# Designing a nanobody against a Streptomyces GNAT superfamily N-acetyltransferase

Target sequence: MRRAHGDDEVRNWFSYVVVPKCETWVAVAEGSVIGLLVLDGEELEQLYLDPSWRGRGVGDRFMDLAKQQRPDGLGLWTFQVNGPAQRFYERHGFIAVEHTDGLRNEEHEPDVRYTWQPHE

Starting nanobody, numbered sequentially along the chain: DVQLQESGGGSVQAGGSLTLSCTASGLDYGWTVAGWYRQAPGKERELIATIWVYNFGGYKDSVQGRFIITRDNTGDNTKSTVTLQMNRLKPEDTAVYYCNTINQGDVEKTWGQGTRVTVSS

Modelled complex:
């Protein structure tokens, strides 16, 4: 069973989860970890930002980095109730391609599949 | 023409530190996003650290906490210096290190000669 969206749960930054087979990036500002990006193949598995650093462009920088590392395309899942995340991904050129009832995800929450492809 | 010049490499024992520097000339837009890459023998060049405007740094987990990328933001970005402080070096950090600029996902096509770092046990 897959995660329905990126990791929205706040984790203690001193104990964040590292998945050895994934490509993991850590954002740092003022000596502190403020964000996490996890890529698994073409899947954007996690994009987490410290709440006090949201709205300052860190997410935009992570998205630019993700596209650089995966120039052929990216995919992700997010919950249908998570309007802010959907607006963020759509602003970055992701397109919703499937809406589900959520029965196949661990949270049993309706989710949506987003994909991004480079433009010509 | 864009020219990138890396320096500061050398040989060091495991646990040691090195500071790499990068200068660039000929950039039309200056250093808006900069990155450090490395290429170990027989491997592809990989991005390991990047610095964004306002000095946010992004790091691969393999170097996070050990490497620190910084940029001089005090003036003309067309001649900015980008630095990589490498601490607690390990033999697996042995590689040729390159800097480059990243613009909207595109890496500048011209690469410098790099600076060699050798870490022995």
């Amino acid at each position: 069973m897959r995660r329905a969206h990126g990791d929205d749960e706040v984790r203690n930054w001193f104990s964040y989860v590292v998945v050895p087979k994934c490509e993991t990036w850590v954002a740092v500002a003022e000596g502190s970890v403020i964000g996490l990006l996890v890529l698994d193949g073409e899947e954007l598995e996690q994009l987490y930002l410290d709440p006090s650093w949201r709205g300052r462009g860190v997410g935009d920088r992570f998205m630019d980095l993700a596209k650089q590392q995966r120039p052929d395309g990216l995919g992700l899942w997010t919950f249908q109730v998570n309007g802010p995340a959907q607006r963020f991904y759509e602003r970055h050129g992701f397109i919703a391609v499937e809406h589900t009832d959520g029965l196949r995800n661990e949270e049993h929450e309706p989710d949506v599949r987003y994909t991004w492809q480079p433009h010509e | 023409d864009v020219q990138l010049q890396e320096s500061g490499g050398g040989s060091v024992q495991a646990g040691g530190s090195l500071t790499l520097s990068c200068t660039a000339s000929g950039l039309d837009y200056g250093w808006t996003v900069a990155g450090w890459y490395r290429q170990a023998p027989g491997k592809e060049r990989e991005l390991i650290a990047t610095i964004w405007v306002y000095n946010f740094g992004g790091y691969k987990d393999s170097v996070q906490g050990r490497f620190i990328i910084t940029r001089d933001n005090t003036g003309d970005n067309t001649k900015s210096t980008v630095t990589l402080q490498m601490n607690r070096l390990k033999p697996e950090d042995t590689a040729v290190y390159y800097c480059n600029t990243i613009n909207q996902g595109d890496v500048e096509k011209t690469w410098g000669q790099g600076t060699r770092v050798t870490v022995s046990s």

All structures and binding outcomes here are computed predictions, not measurements.

## 1. What do W to T at position 52 and G to T at position 57 do?

The variant ranks far worse than the template, the best design so far. In the binder's CDR2, W52 rests against target helix residues R61 and F62, and G57 forms a backbone hydrogen bond with target V28. The variant has no reliable pose, and either mutation could be responsible.

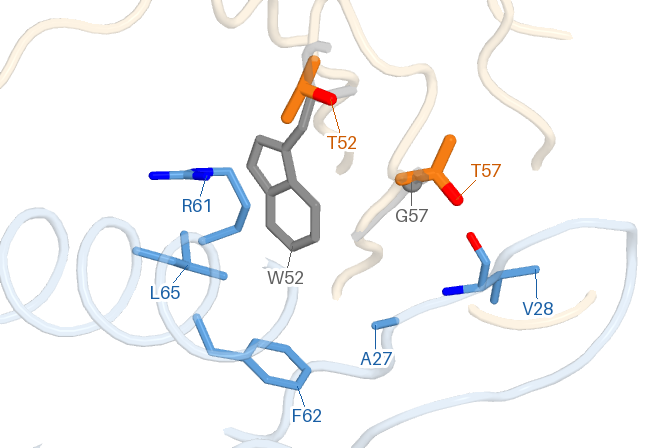
T52 and T57 overlaid on the template's pose near target V28, R61 and F62, with old side chains gray, new ones orange and target residues blue. Here and below, any dashes link polar atoms that lie close in one sampled model; the text follows the consensus of the predictions, so the two can differ.

## 2. How about G to W at position 57 and G to L at position 58?

The modelled interface deteriorates. Binder W57 keeps the backbone bond and lies against target V28 and A29, while L58 reaches target A27, F62 and L65. Binder W52 loses target F62, however, and F56 trades target W53 for R61. The added bulk may displace these neighbours.

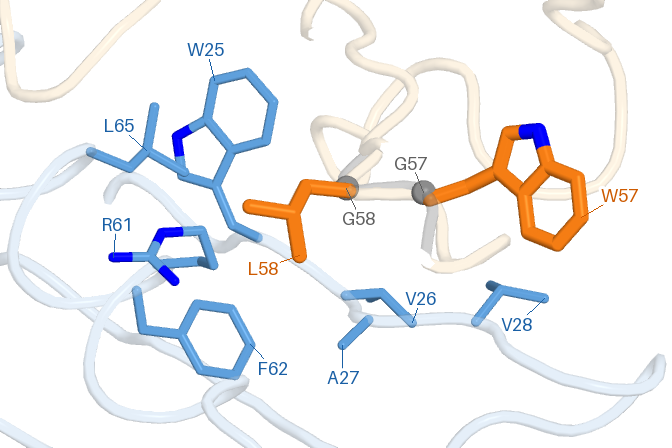
Binder W57 and L58 with target A27, V28, F62 and L65.

## 3. What follows from W to Y at position 52 and Y to Q at position 59?

This pair ranks far worse, with no dependable pose. In the template, CDR2 residue Y59 bonds to the backbone of target V26 and covers V28. Glutamine could keep that bond but offers less nonpolar surface, though its effect cannot be separated from that of Y52.

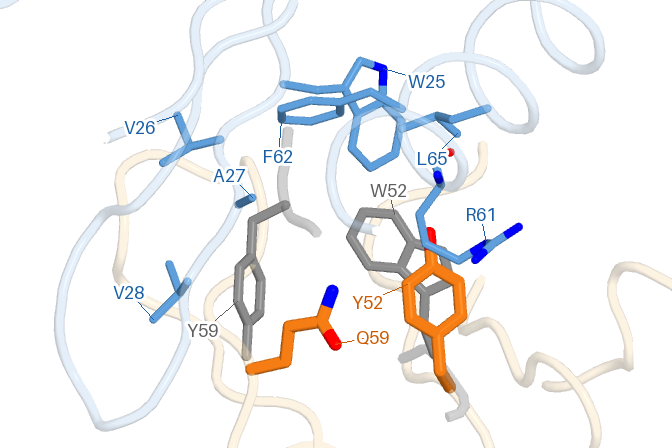
Y52 and Q59 overlaid on the template's pose near target V26, V28, R61 and F62.

## 4. What does F to M at position 56 do?

It ranks better and becomes the template. At this CDR2 position, phenylalanine touches target A29, W53 and V58, while methionine keeps only W53 and V58. A slimmer hydrophobic side chain may fit here more comfortably.

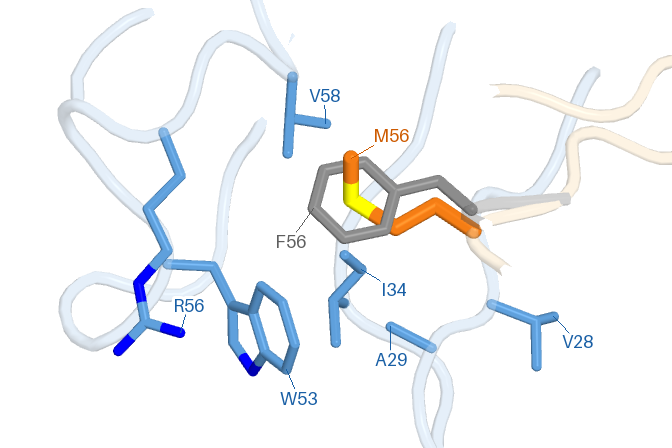
Binder position 56, F to M, with target A29, W53 and V58.

## 5. How about W to T at position 52 with I to Y at position 102?

By the model, this variant is far less likely to bind, and its pose is uncertain. Binder W52 sits against target A27, R61 and F62 in the template, and I102 in CDR3 meets target Q68. Threonine's recurrence suggests that the large ring matters, without proving it.

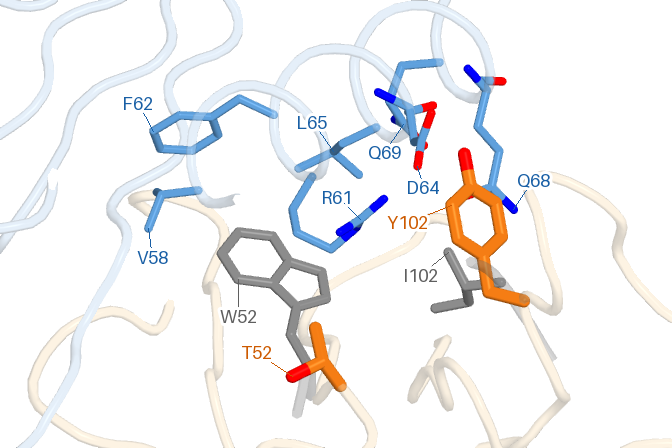
T52 and Y102 overlaid on the template's pose near target R61, F62 and Q68.

## 6. What happens with N to Y at position 103?

The design ranks far worse, and the model cannot place it reliably. Binder N103 has no consistent target contact, so lost contacts do not explain this. Tyrosine might disturb the shape of CDR3.

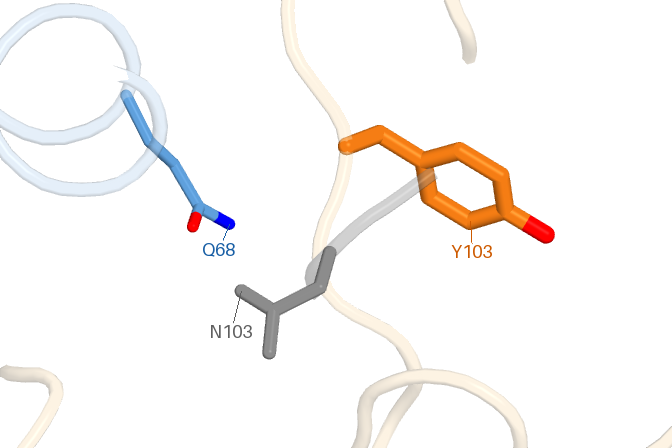
Y103 overlaid on the template's pose, with target Q68.

## 7. What about M to V at position 56 and G to Q at position 57?

The modelled interface improves, and both mutations enter the template. Binder V56 holds target W53 and V58 and adds I34, while Q57 retains the backbone bond to target V28. Binder W52 exchanges target A27 for V58 and L65, and Y54 reaches target W53. Compact valine may let the loop settle, but the credit belongs to the pair.

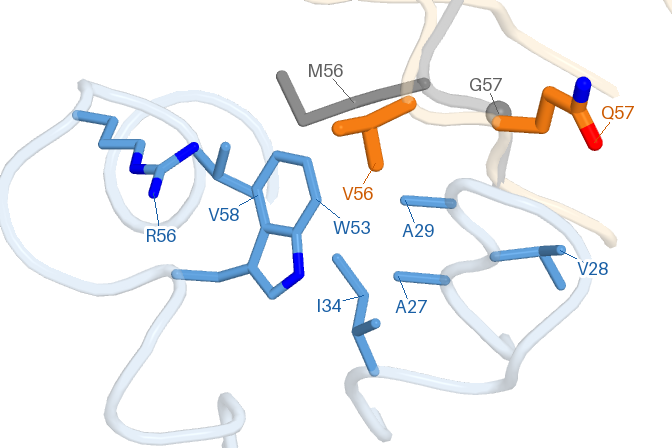
Binder V56 and Q57 with target V28, I34, W53 and V58.

## 8. What does W to Y at position 52 do alone?

The ranking is about the same, so the template stays. Binder Y52 keeps target R61 and F62 but gives up V58 and L65. Elsewhere, binder Q104 gains target D64 and Y54 loses target W53. Another aromatic ring seems adequate, which casts suspicion on Q59 in step 3, although that template differed.

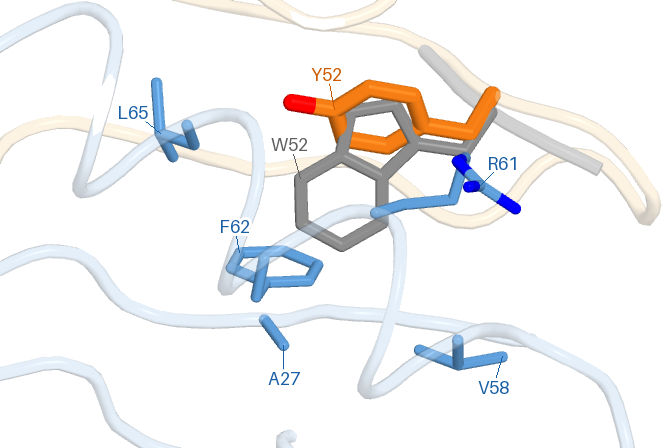
Binder position 52, W to Y, with target V58, R61, F62 and L65.

## 9. How do V to F at position 56 and G to E at position 58 fare?

Together they rank far worse. Binder F56 adds target A29, and E58 meets target W25 and L65 and forms a salt bridge with R61. Meanwhile, binder W52 loses target F62 and L65, and Y54 loses target W53. Burying a charge among nonpolar residues may cost more than the bridge returns, and restoring the bulky F56 may also hurt.

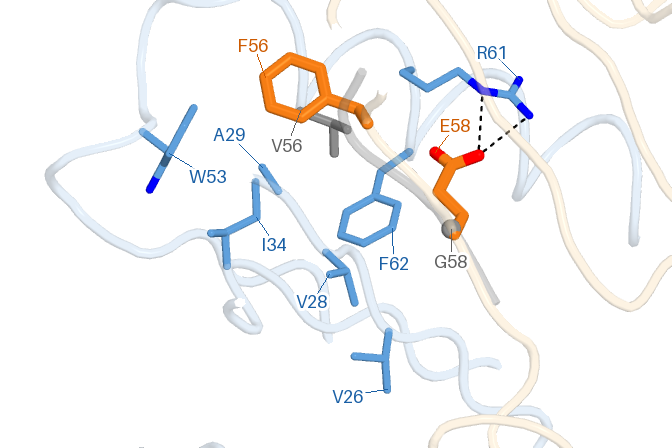
Binder F56 and E58 with target A29, I34, W53 and R61.

## 10. What about V to E at position 33 and G to F at position 58?

This variant is more likely to bind, by the model, and becomes the template. In CDR1, binder V33 only grazes target R61, whereas E33 forms a salt bridge with it. Binder F58 fills space that glycine leaves open, touching target W25, A27, V58, R61, F62 and L65.

Binder W52 gives up target F62 and L65 and gains target G57, while framework Y37 loses its hydrogen bond to target Q68. A ring in the hydrophobic pocket and an acid beside arginine both make chemical sense, but neither is tested alone.

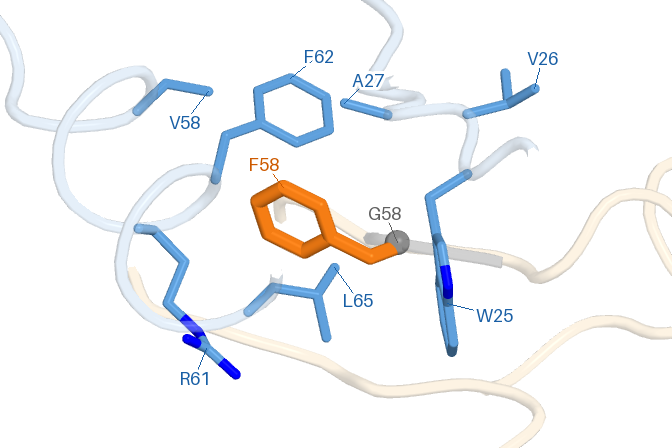
Binder position 58, G to F, with target W25, A27, V58, R61, F62 and L65.

## 11. What does Q to P at position 57 do?

It ranks worse. Binder P57 preserves the backbone bond to target V28 and adds packing there, but V56 loses target W53. Proline's restricted backbone may shift its neighbour.

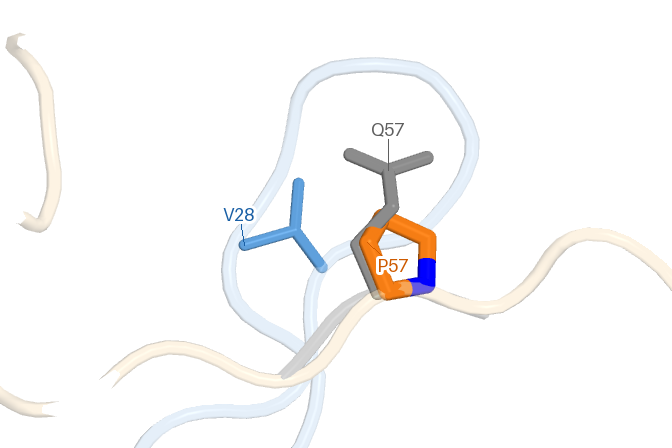
Binder position 57, Q to P, with target V28.

## 12. What happens with Y to R at position 54?

The modelled interface is essentially unchanged, and the template stays. In CDR2, binder Y54 only brushes target W53 and R56, and R54 only brushes R56. This position appears peripheral.

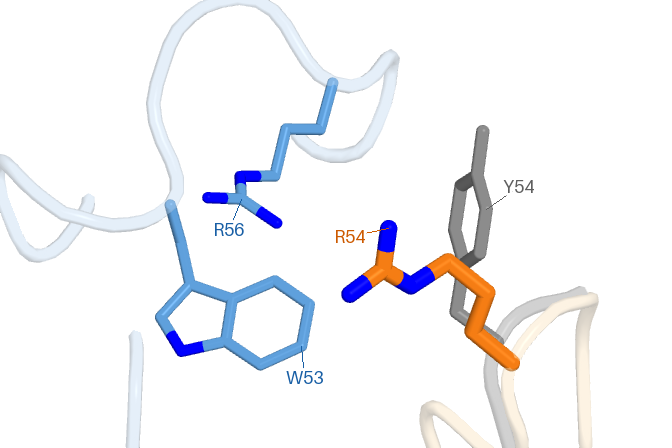
Binder position 54, Y to R, with target W53 and R56.

## 13. How about F to Q at position 58 and Y to R at position 59?

The variant ranks far worse and has no trustworthy pose. Polar side chains replace both the binder's pocket-filling ring and the ring over target V28. Lost hydrophobic packing is a plausible cause, though the two effects cannot be separated.

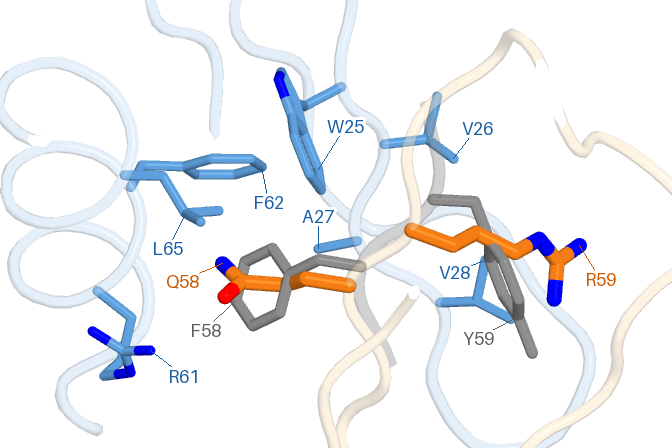
Binder Q58 and R59 with target W25, V28, F62 and L65.

## 14. What follows from E to T at position 33 and F to D at position 58?

The modelled interface deteriorates sharply. Binder T33 hardly reaches target R61, so the salt bridge passes to D58, and binder T50 adds a hydrogen bond to the same arginine. Of phenylalanine's nonpolar partners, D58 keeps only target W25. As in step 9, a salt bridge from position 58 seems insufficient.

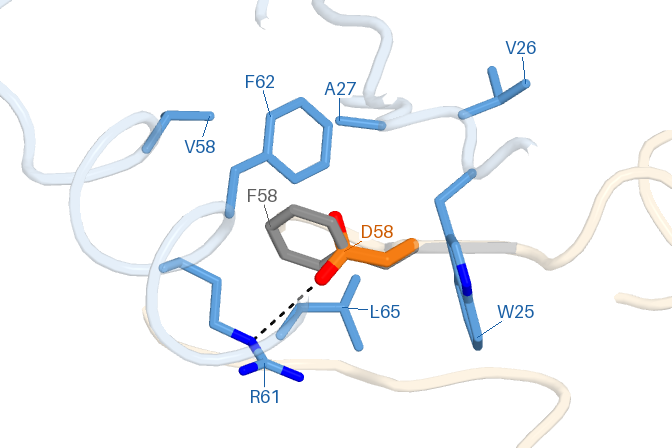
Binder position 58, F to D, with target W25, R61, F62 and L65.

## 15. What about Y to L at position 54 and I to Y at position 102?

The design ranks about level, and neither mutation is kept. Binder L54 settles against target R56. Binder I102 now only skims target R61 and Q68, and Y102 makes no lasting contact. This tolerance points toward T52 as the problem in step 5, albeit on another template.

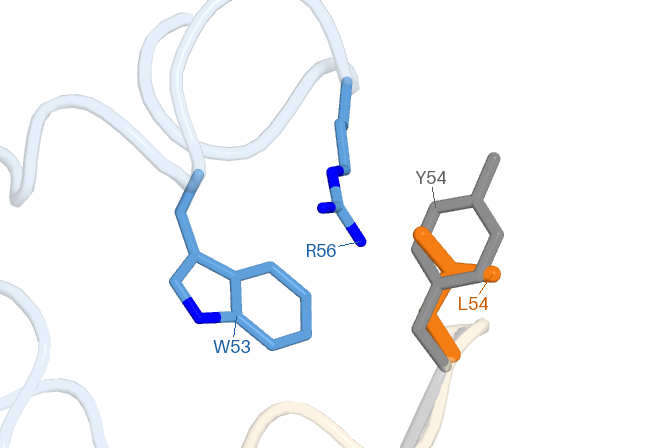
Binder position 54, Y to L, with target W53 and R56.

## 16. What do W to T at position 52 and V to G at position 56 do?

The model finds this variant far less likely to bind. Binder T52 loses tryptophan's packing against target G57, V58 and R61, and G56 has no side chain to meet target W53. Binder E33 also loses packing on target R61, and F58 loses target L65. Shrinking both residues probably leaves the loop poorly supported.

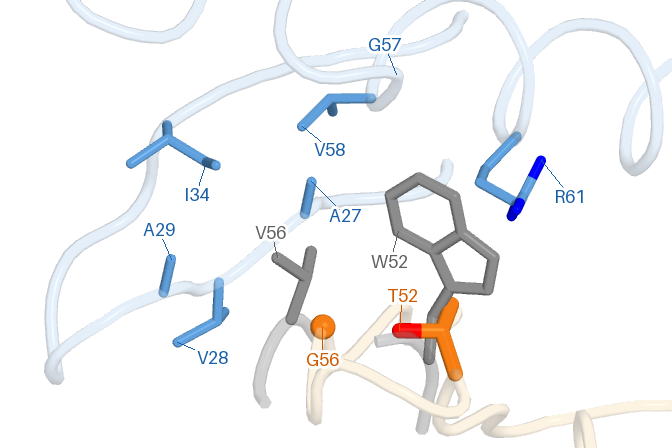
Binder T52 and G56 with target V28, G57, V58 and R61.

## What does this target want from a binder?

The best design comes from step 10 and carries E33, V56, Q57 and F58. It ranks far better than the start, and its predicted interface is confident.

Final sequence: DVQLQESGGGSVQAGGSLTLSCTASGLDYGWTEAGWYRQAPGKERELIATIWVYNVQFYKDSVQGRFIITRDNTGDNTKSTVTLQMNRLKPEDTAVYYCNTINQGDVEKTWGQGTRVTVSS

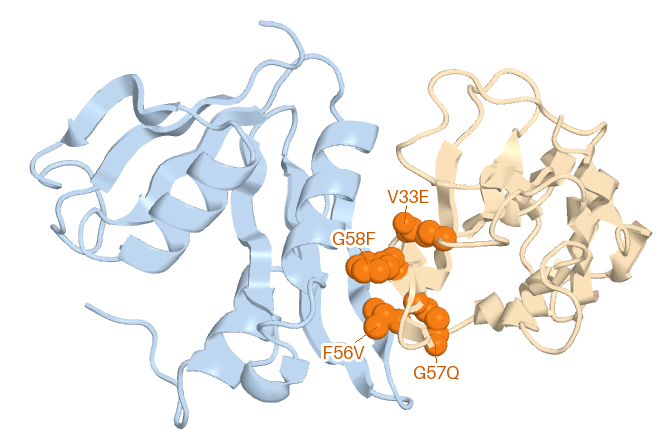
The final complex, with the target pale blue, the binder pale orange and side chains that differ from the start as orange spheres.

The predictions favor a binder that runs along the target's strand, with backbone hydrogen bonds from binder Q57, Y59 and D61 to target V28, V26 and T24. Binder framework residues L47, K60 and Q64 add packing around target E23, W25 and V26.

Between that strand and the neighbouring helix, they favor phenylalanine at binder position 58, together with glutamate at 33 to pair with target R61. Position 52 appears to need an aromatic ring, position 56 a modest hydrophobic side chain against target W53, and position 59 its tyrosine. Positions 54 and 102 look tolerant.

The predictions disfavor proline at binder position 57 and tyrosine at 103. Judging from paired mutations only, they also argue against threonine at 52, glycine at 56, tryptophan at 57 and polar or charged replacements at 58 and 59.